# A helical minibinder against an S-adenosyl-L-methionine-binding protein

Our starting design was an 89-residue helical minibinder that laid its first two helices across strands and loops of an S-adenosyl-L-methionine-binding protein from Fundidesulfovibrio. All the structures and binding effects here were computed, and none was measured.

Target: MPFVRVPVIGVLRTPHFTLEAIPRQAHLAPQAVGRAELYPEFAPGLKGIAPGDRVVLTFRFHKARRTELTTTTRSTGRVCGVFASRSPRRPSRLGESVVEVTAVEPSALVFRGVDMLDGTPLLDIKPWIGPDRDRG

Starting binder: GEYDAEERFFLEQLRYILAQARAAGSEKEFLSRLAFSVEILAASISPALSRERLLELLEEFRRENDVSPEVFRVIRDSILEKYDARAAR

A model of the two together, with the target as the first chain:
Amino acid sequence: MPFVRVPVIGVLRTPHFTLEAIPRQAHLAPQAVGRAELYPEFAPGLKGIAPGDRVVLTFRFHKARRTELTTTTRSTGRVCGVFASRSPRRPSRLGESVVEVTAVEPSALVFRGVDMLDGTPLLDIKPWIGPDRDRG
Amino acid sequence: GEYDAEERFFLEQLRYILAQARAAGSEKEFLSRLAFSVEILAASISPALSRERLLELLEEFRRENDVSPEVFRVIRDSILEKYDARAAR
């Protein structure tokens, strides 16, 4: 099985300390406040990010232990492939969230709109480019 | 109404943080989770929100949620420490 190495650039800090503590849930947590704390060597990468910006956080579902190539969709009860879902039990465990930056600190971003565990490894931050937003 | 959108968000986040922290298995863990999460929220407080208004919101939160003196002290101290540090910049 081929693999690639992806550096962990920091950690996500959130008010969600256990999976059971996350309401199931989005309507209760869509604006939850979190912090992306970067390791110091990556802090210069925050230059140019400002409050009000929307960014995509790429992170790993580090607590998901098993890969399940099929899952049951909560909305329909139908079985679908893992790639037709947002299940954390996917091969690479990669998660993505679009969040709104509320503050920038020397080695951290504070943002709202997350629903993941405290301690989640952060892999990347990118500007969000909306699907039908301004093309230029 | 009595709260603008950012004030309402702040109060809702405090309630959410309190509920999440109360899921802890011990009082020590509860207070630790509370202080940690409140500190993160405090970084999002608008600089335009006056200290006086912030204290009013905290007092309303205490009353509305029947928060004990110890729990309230943790919330208030964590928020004011961050708020005052940012305002002094």

Helix 1 ran along the target's loops, with the binder's Phe9 against target Gln31, Val33 and Arg112. Helix 2 crossed the strands, while its Arg33 leaned on target Phe17. Helix 4 reached in with Lys82. From here on, residues belong to the binder unless assigned to the target.

## Tyr16→Ile

We begin on helix 1, where Tyr16 rested against target Pro15, His16 and Ala32 and hydrogen-bonded to that histidine. With isoleucine there, the variant ranked far lower than the start. The model found no reliable pose, perhaps because a short, branched side chain supplies neither the ring's broad face nor its hydroxyl.

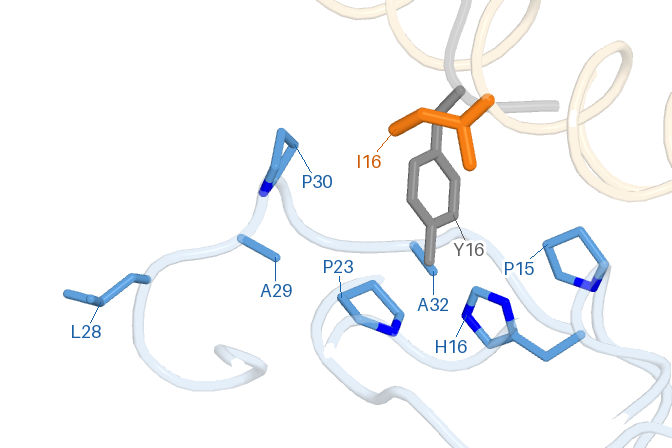
Tyr16→Ile near target Pro15, His16 and Ala32, with the old side chain gray, the new one orange and target residues blue. Only one of the repeated predictions is pictured each time, with dashes for its possible hydrogen bonds; only those that persist from model to model count as bonds in the text.

## Tyr16→Asn

Asparagine offered a polar replacement for the same ring beside target Pro15 and His16. It scored far below the start, and its placement was uncertain. Since asparagine can form hydrogen bonds, the two variants together suggest that tyrosine's size and reach mattered.

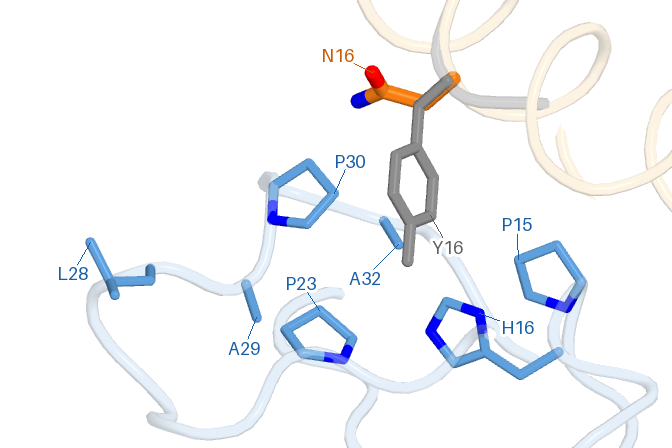
Tyr16→Asn beside target Pro15, His16 and Ala32.

## Glu6→Arg + Gln13→Met

Glu6 formed a salt bridge with target Arg112, while Gln13 touched target Val33 and hydrogen-bonded to the backbone of target Gln31. Changing them to arginine and methionine was computed to be strongly unfavorable. No dependable pose emerged. Charge repulsion was plausible, but this variant could not separate the two changes.

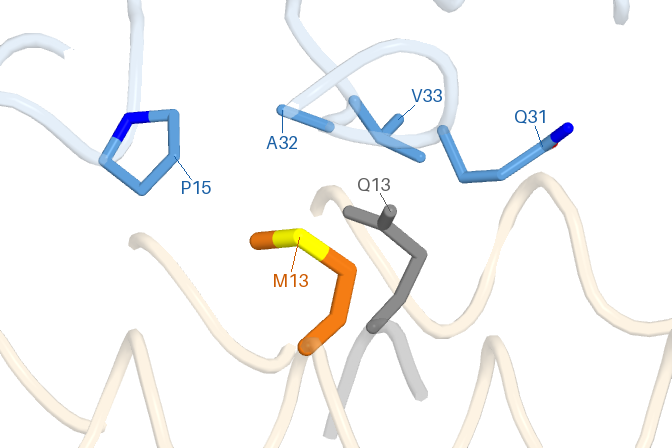
Gln13→Met with target Pro15, Gln31, Ala32 and Val33.

## Glu6→Lys

Here Glu6 alone, the partner of target Arg112, became lysine. By the model, the variant was far less likely to bind, and it had no clear position on the target. Both positive replacements probably turned an attraction into a repulsion.

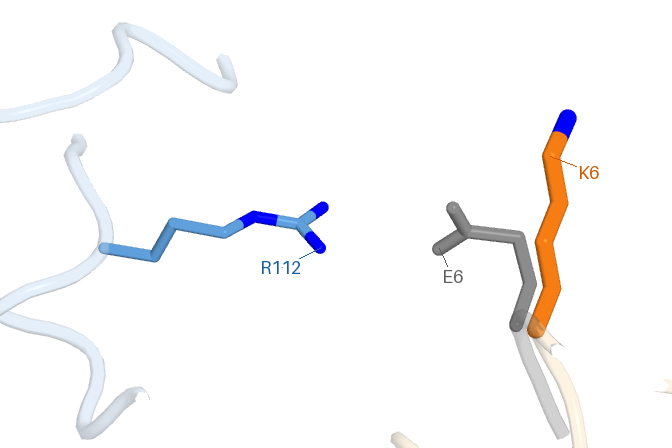
Glu6→Lys opposite target Arg112.

## Phe36→Arg

On helix 2, arginine replaced Phe36, which lay against target Arg13, Phe17 and Asp118. This variant ranked higher and became the running best. Arg36 formed a salt bridge with target Asp118 and lay along target Arg13 despite their like charges. Elsewhere, Gln20 gained contact with target Pro15. Giving the aspartate a charged partner apparently outweighed the nearby repulsion.

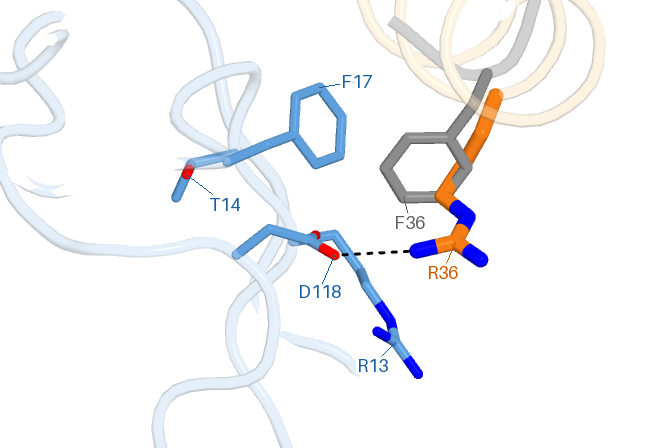
Phe36→Arg among target Arg13, Thr14, Phe17 and Asp118.

## Gln20→Met + Ser37→Asn

With Arg36 carried forward, methionine replaced Gln20, which touched target Pro15, and asparagine replaced Ser37, which only grazed target Thr14, Pro15 and Phe17. The variant was predicted to bind more tightly, so both changes joined the running best.

Met20 and Asn37 both met target Pro15, and Asn37 and Arg36 each gained a hydrogen bond to the backbone of target Thr14. Asparagine's extra reach may have secured this loop while methionine covered the nonpolar proline, though neither change was tested alone.

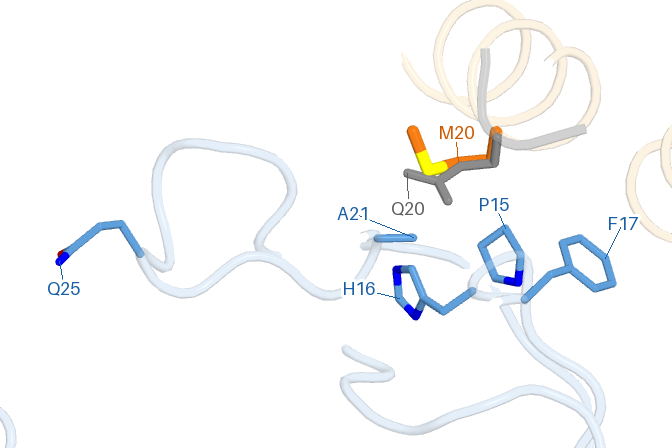
Gln20→Met near target Pro15, His16, Phe17 and Ala21.

## Tyr16→Met + Asn37→Leu

Tyr16 and Asn37 both touched target Pro15, and hydrogen-bonded to target His16 and Thr14, respectively. Swapping in methionine and leucine put the variant far below the running best, without a trustworthy pose. These nonpolar side chains presumably gave up both hydrogen bonds, although their shares of the loss remained unknown.

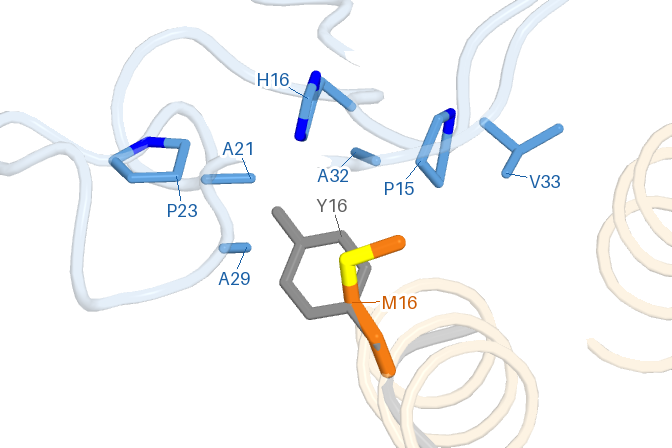
Tyr16→Met, overlaid on the earlier design's pose, near target Pro15, His16 and Ala32.

## Glu39→Asp

Glu39 only brushed target Arg35, and aspartate shortened it by one carbon. The variant ranked far lower. Yet Asp39 made a salt bridge with that arginine, and Ile40 and Ser44 gained packing against target Val33 and Thr102, respectively. Meanwhile, Asn37 lost its hydrogen bond to target Thr14. The shorter side chain may have made its bridge at the expense of the fit along the loop.

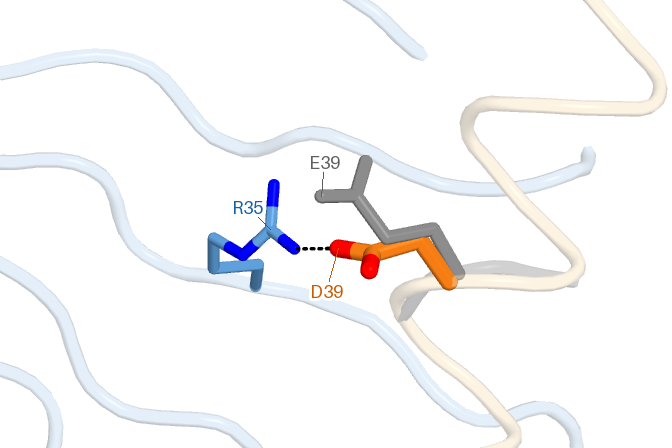
Glu39→Asp beside target Arg35.

## Arg15→Gln

Glutamine replaced Arg15, a helix 1 residue with no lasting target contact. The variant scored about level with the running best and was not kept. Gln15 also stayed clear of the target, suggesting that this charge contributed little.

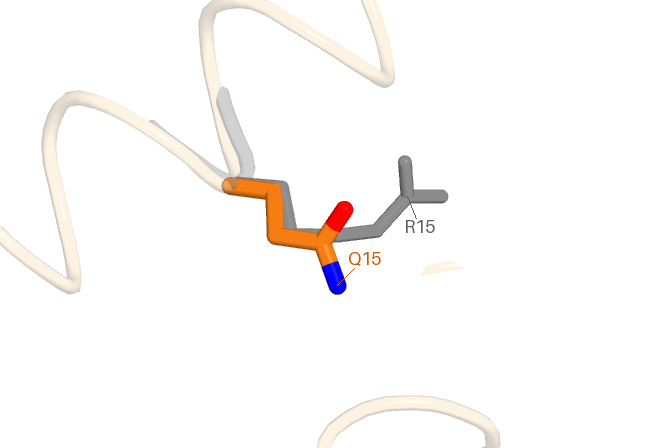
Arg15→Gln, with no target residue near enough to draw.

## Gln13→Tyr + Met20→Tyr

In the running best, Gln13 rested on target Val33 and Met20 on target Pro15. Tyrosines at both positions made binding far less likely, by the model. No convincing pose was found, so crowding by the rings was only a possible explanation.

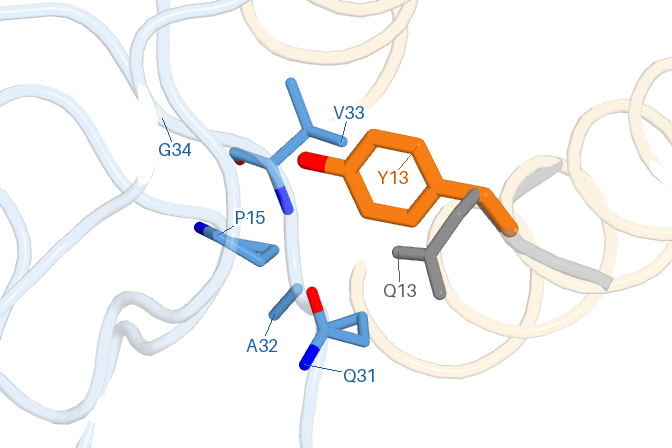
Gln13→Tyr, overlaid on the earlier design's pose, near target Gln31, Ala32 and Val33.

## Arg62→Lys

Over on helix 3, Arg62 made no consistent contact with the target. Changing it to lysine left the ranking essentially unchanged, and the running best stood. Lys62 found no partner either, as one might expect for a similar side chain outside the interface.

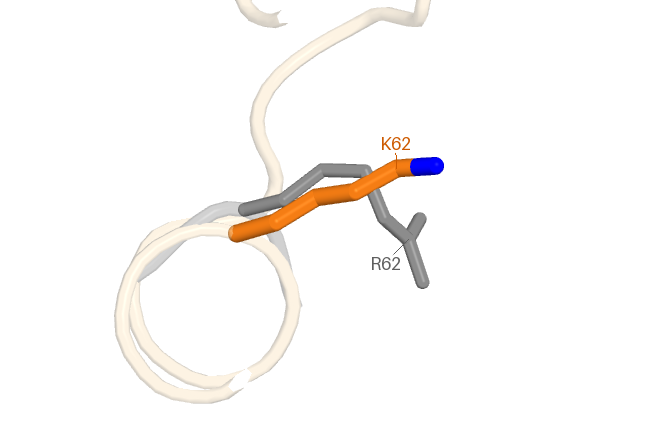
Arg62→Lys, with no target residue within drawing distance.

## Ile40→Asn

Ile40 sat over target Gly34 and Arg35, on a strand. Asparagine there was computed to be highly unfavorable, and the binder could not be placed reliably. Glycine leaves room for a neighbor to pack close to the backbone, and a polar amide probably suited that space less well than isoleucine.

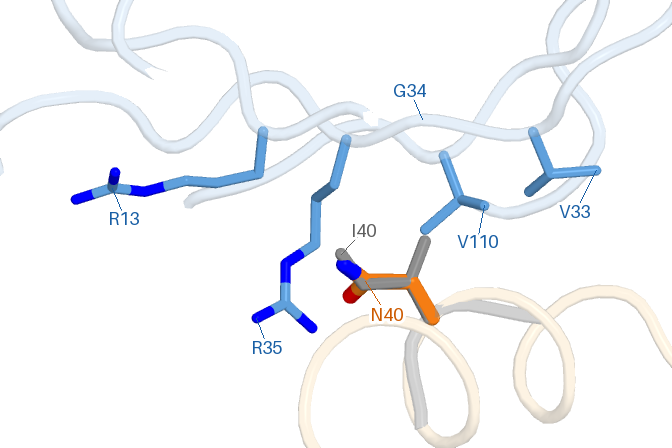
Ile40→Asn, overlaid on the earlier design's pose, near target Val33, Gly34 and Arg35.

## Ser44→Leu

One helical turn along, leucine replaced Ser44, which hydrogen-bonded to target Thr102. Predicted binding was much weaker, with no settled pose. Leucine lacks the hydroxyl and may also have been too bulky to fit against the strands.

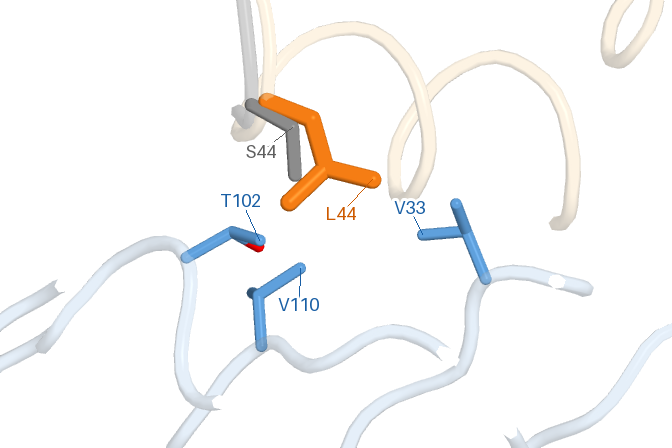
Ser44→Leu, overlaid on the earlier design's pose, near target Val33, Thr102 and Val110.

## Gln13→Met

Gln13, against target Val33, now became methionine with no accompanying change. The variant scored far below the running best, and its pose was unresolved. Methionine is similar in length, so the loss suggests that polarity mattered here, close to the target's backbone.

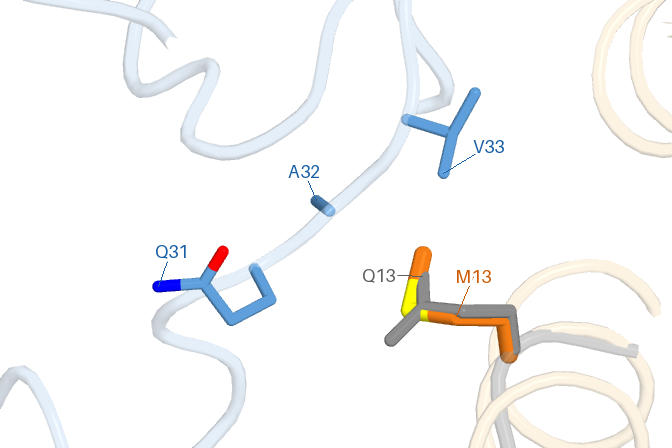
Gln13→Met, overlaid on the earlier design's pose, near target Gln31, Ala32 and Val33.

## Gln13→Ser + Met20→Gln

Serine replaced Gln13 beside target Val33, while Met20, on target Pro15, returned to glutamine. The pair ranked about even with the running best and was not carried forward. Ser13 hydrogen-bonded to the backbone of target Gln31, Tyr16 gained contact with that same residue, and Gln20 still touched target Pro15. A small polar residue therefore seemed acceptable at position 13, at least in this pairing.

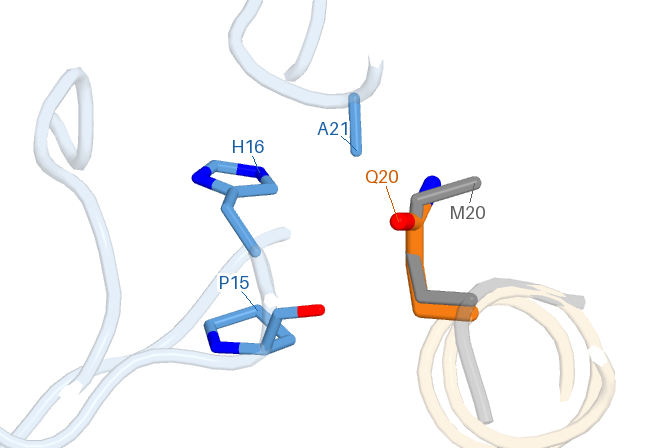
Met20→Gln with target Pro15, His16 and Ala21.

## Gln13→Tyr + Met20→Leu

The same neighbors of target Val33 and Pro15 became tyrosine and leucine. This variant was predicted to bind far more weakly. Tyr13 touched target Ala32 and Val33 and hydrogen-bonded to the valine's backbone. Ile40 also reached that valine, and Leu20 met target Pro15.

However, Tyr16 lost its packing against target Pro15 and Ala32, and Asn37 lost its bond to target Thr14. The new contacts may have displaced more valuable ones.

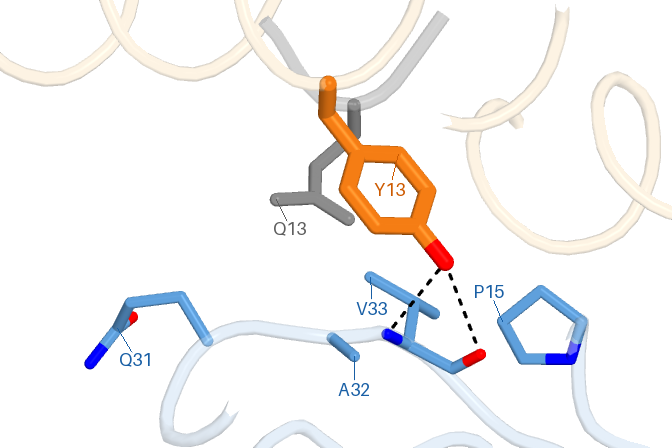
Gln13→Tyr among target Pro15, Gln31, Ala32 and Val33.

## Ile40→Val + Ser44→Leu

Valine trimmed Ile40 over target Gly34 and Arg35, and leucine replaced Ser44, the partner of target Thr102. The combination ranked far lower and yielded no credible pose. Leu44 alone had already caused a large drop, so we learn little about valine except that it brought no rescue.

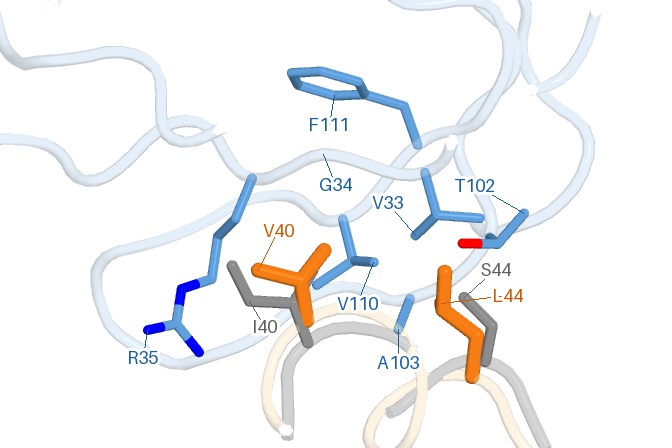
Ile40→Val + Ser44→Leu, overlaid on the earlier design's pose, near target Gly34, Arg35, Thr102 and Val110.

## Ser44→Phe + Lys82→Arg

Ser44 hydrogen-bonded to target Thr102, and Lys82 formed a salt bridge with target Glu105, close to the like charge of target Arg35. Phenylalanine and arginine in their places were computed to be very unfavorable, leaving the placement uncertain. Arginine preserved the charge, so suspicion fell on the bulky, nonpolar residue at 44, though the pair did not prove it.

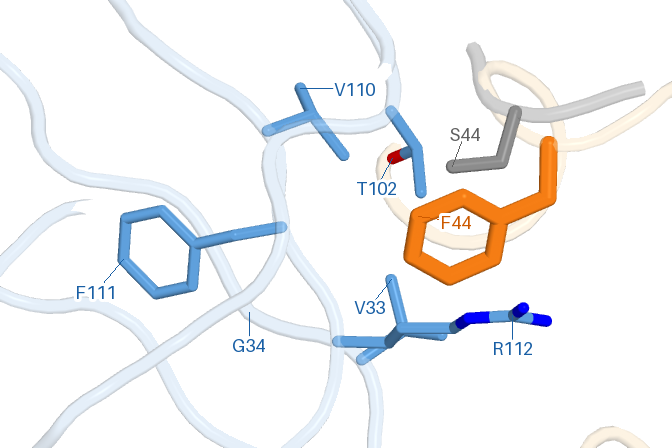
Ser44→Phe, overlaid on the earlier design's pose, near target Val33, Thr102 and Val110.

## Met20→Gln + Glu39→Asp

Glutamine replaced Met20 on target Pro15, and aspartate replaced Glu39 at the fringe of target Arg35. The variant scored below the running best. Gln20 now touched target Phe17, Asp39 bridged to target Arg35, and Ile40 reached target Val33. But Gln13 lost that valine, and Tyr16 lost target Ala32. The new salt bridge again came with losses elsewhere, perhaps through a shifted fit. The contacts did not establish why the drop was smaller than with Asp39 alone.

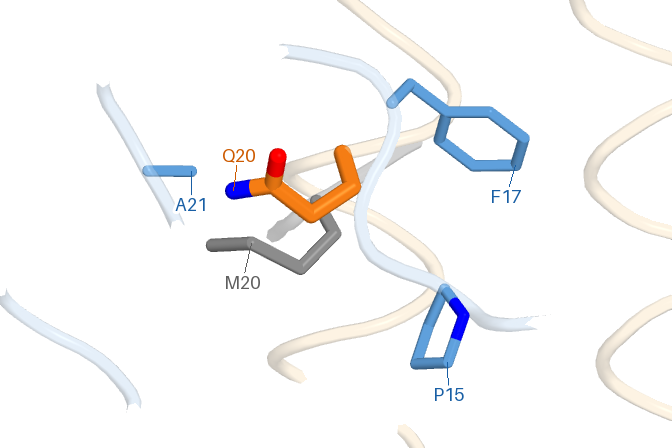
Met20→Gln near target Pro15, Phe17 and Ala21.

## Phe36→Arg + Gln20→Met + Ser37→Asn

The overall best carried these three changes. It ranked far higher than the start, and its interface was predicted with confidence.

Final binder: GEYDAEERFFLEQLRYILAMARAAGSEKEFLSRLARNVEILAASISPALSRERLLELLEEFRRENDVSPEVFRVIRDSILEKYDARAAR

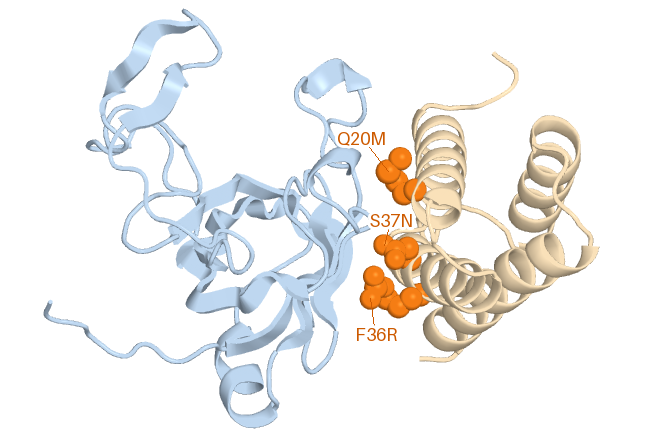
The whole final complex, with the target pale blue, the binder pale orange and the changed side chains Met20, Arg36 and Asn37 as orange spheres.

So what does this target want from a binder? The predictions favored a close fit around its loop from Thr14 to Phe17. That meant tyrosine at binder position 16, arginine at 36 to pair with target Asp118, and asparagine at 37 to reach the loop's backbone. Methionine at 20 covered target Pro15, though glutamine served comparably alongside Ser13.

Toward the strands, they favored nonpolar isoleucine at 40, small, hydrogen-bonding serine at 44, and a polar, nonaromatic residue at 13. Phe9, Arg33 and Lys82 also carried contacts, but were never tested individually.

The predictions argued against a positive charge at 6, smaller replacements for Tyr16, methionine or tyrosine at 13, aspartate at 39, asparagine at 40 and bulk at 44. Above all, they favored preserving the loop contacts of Tyr16 and Asn37 over gaining a salt bridge or hydrogen bond elsewhere.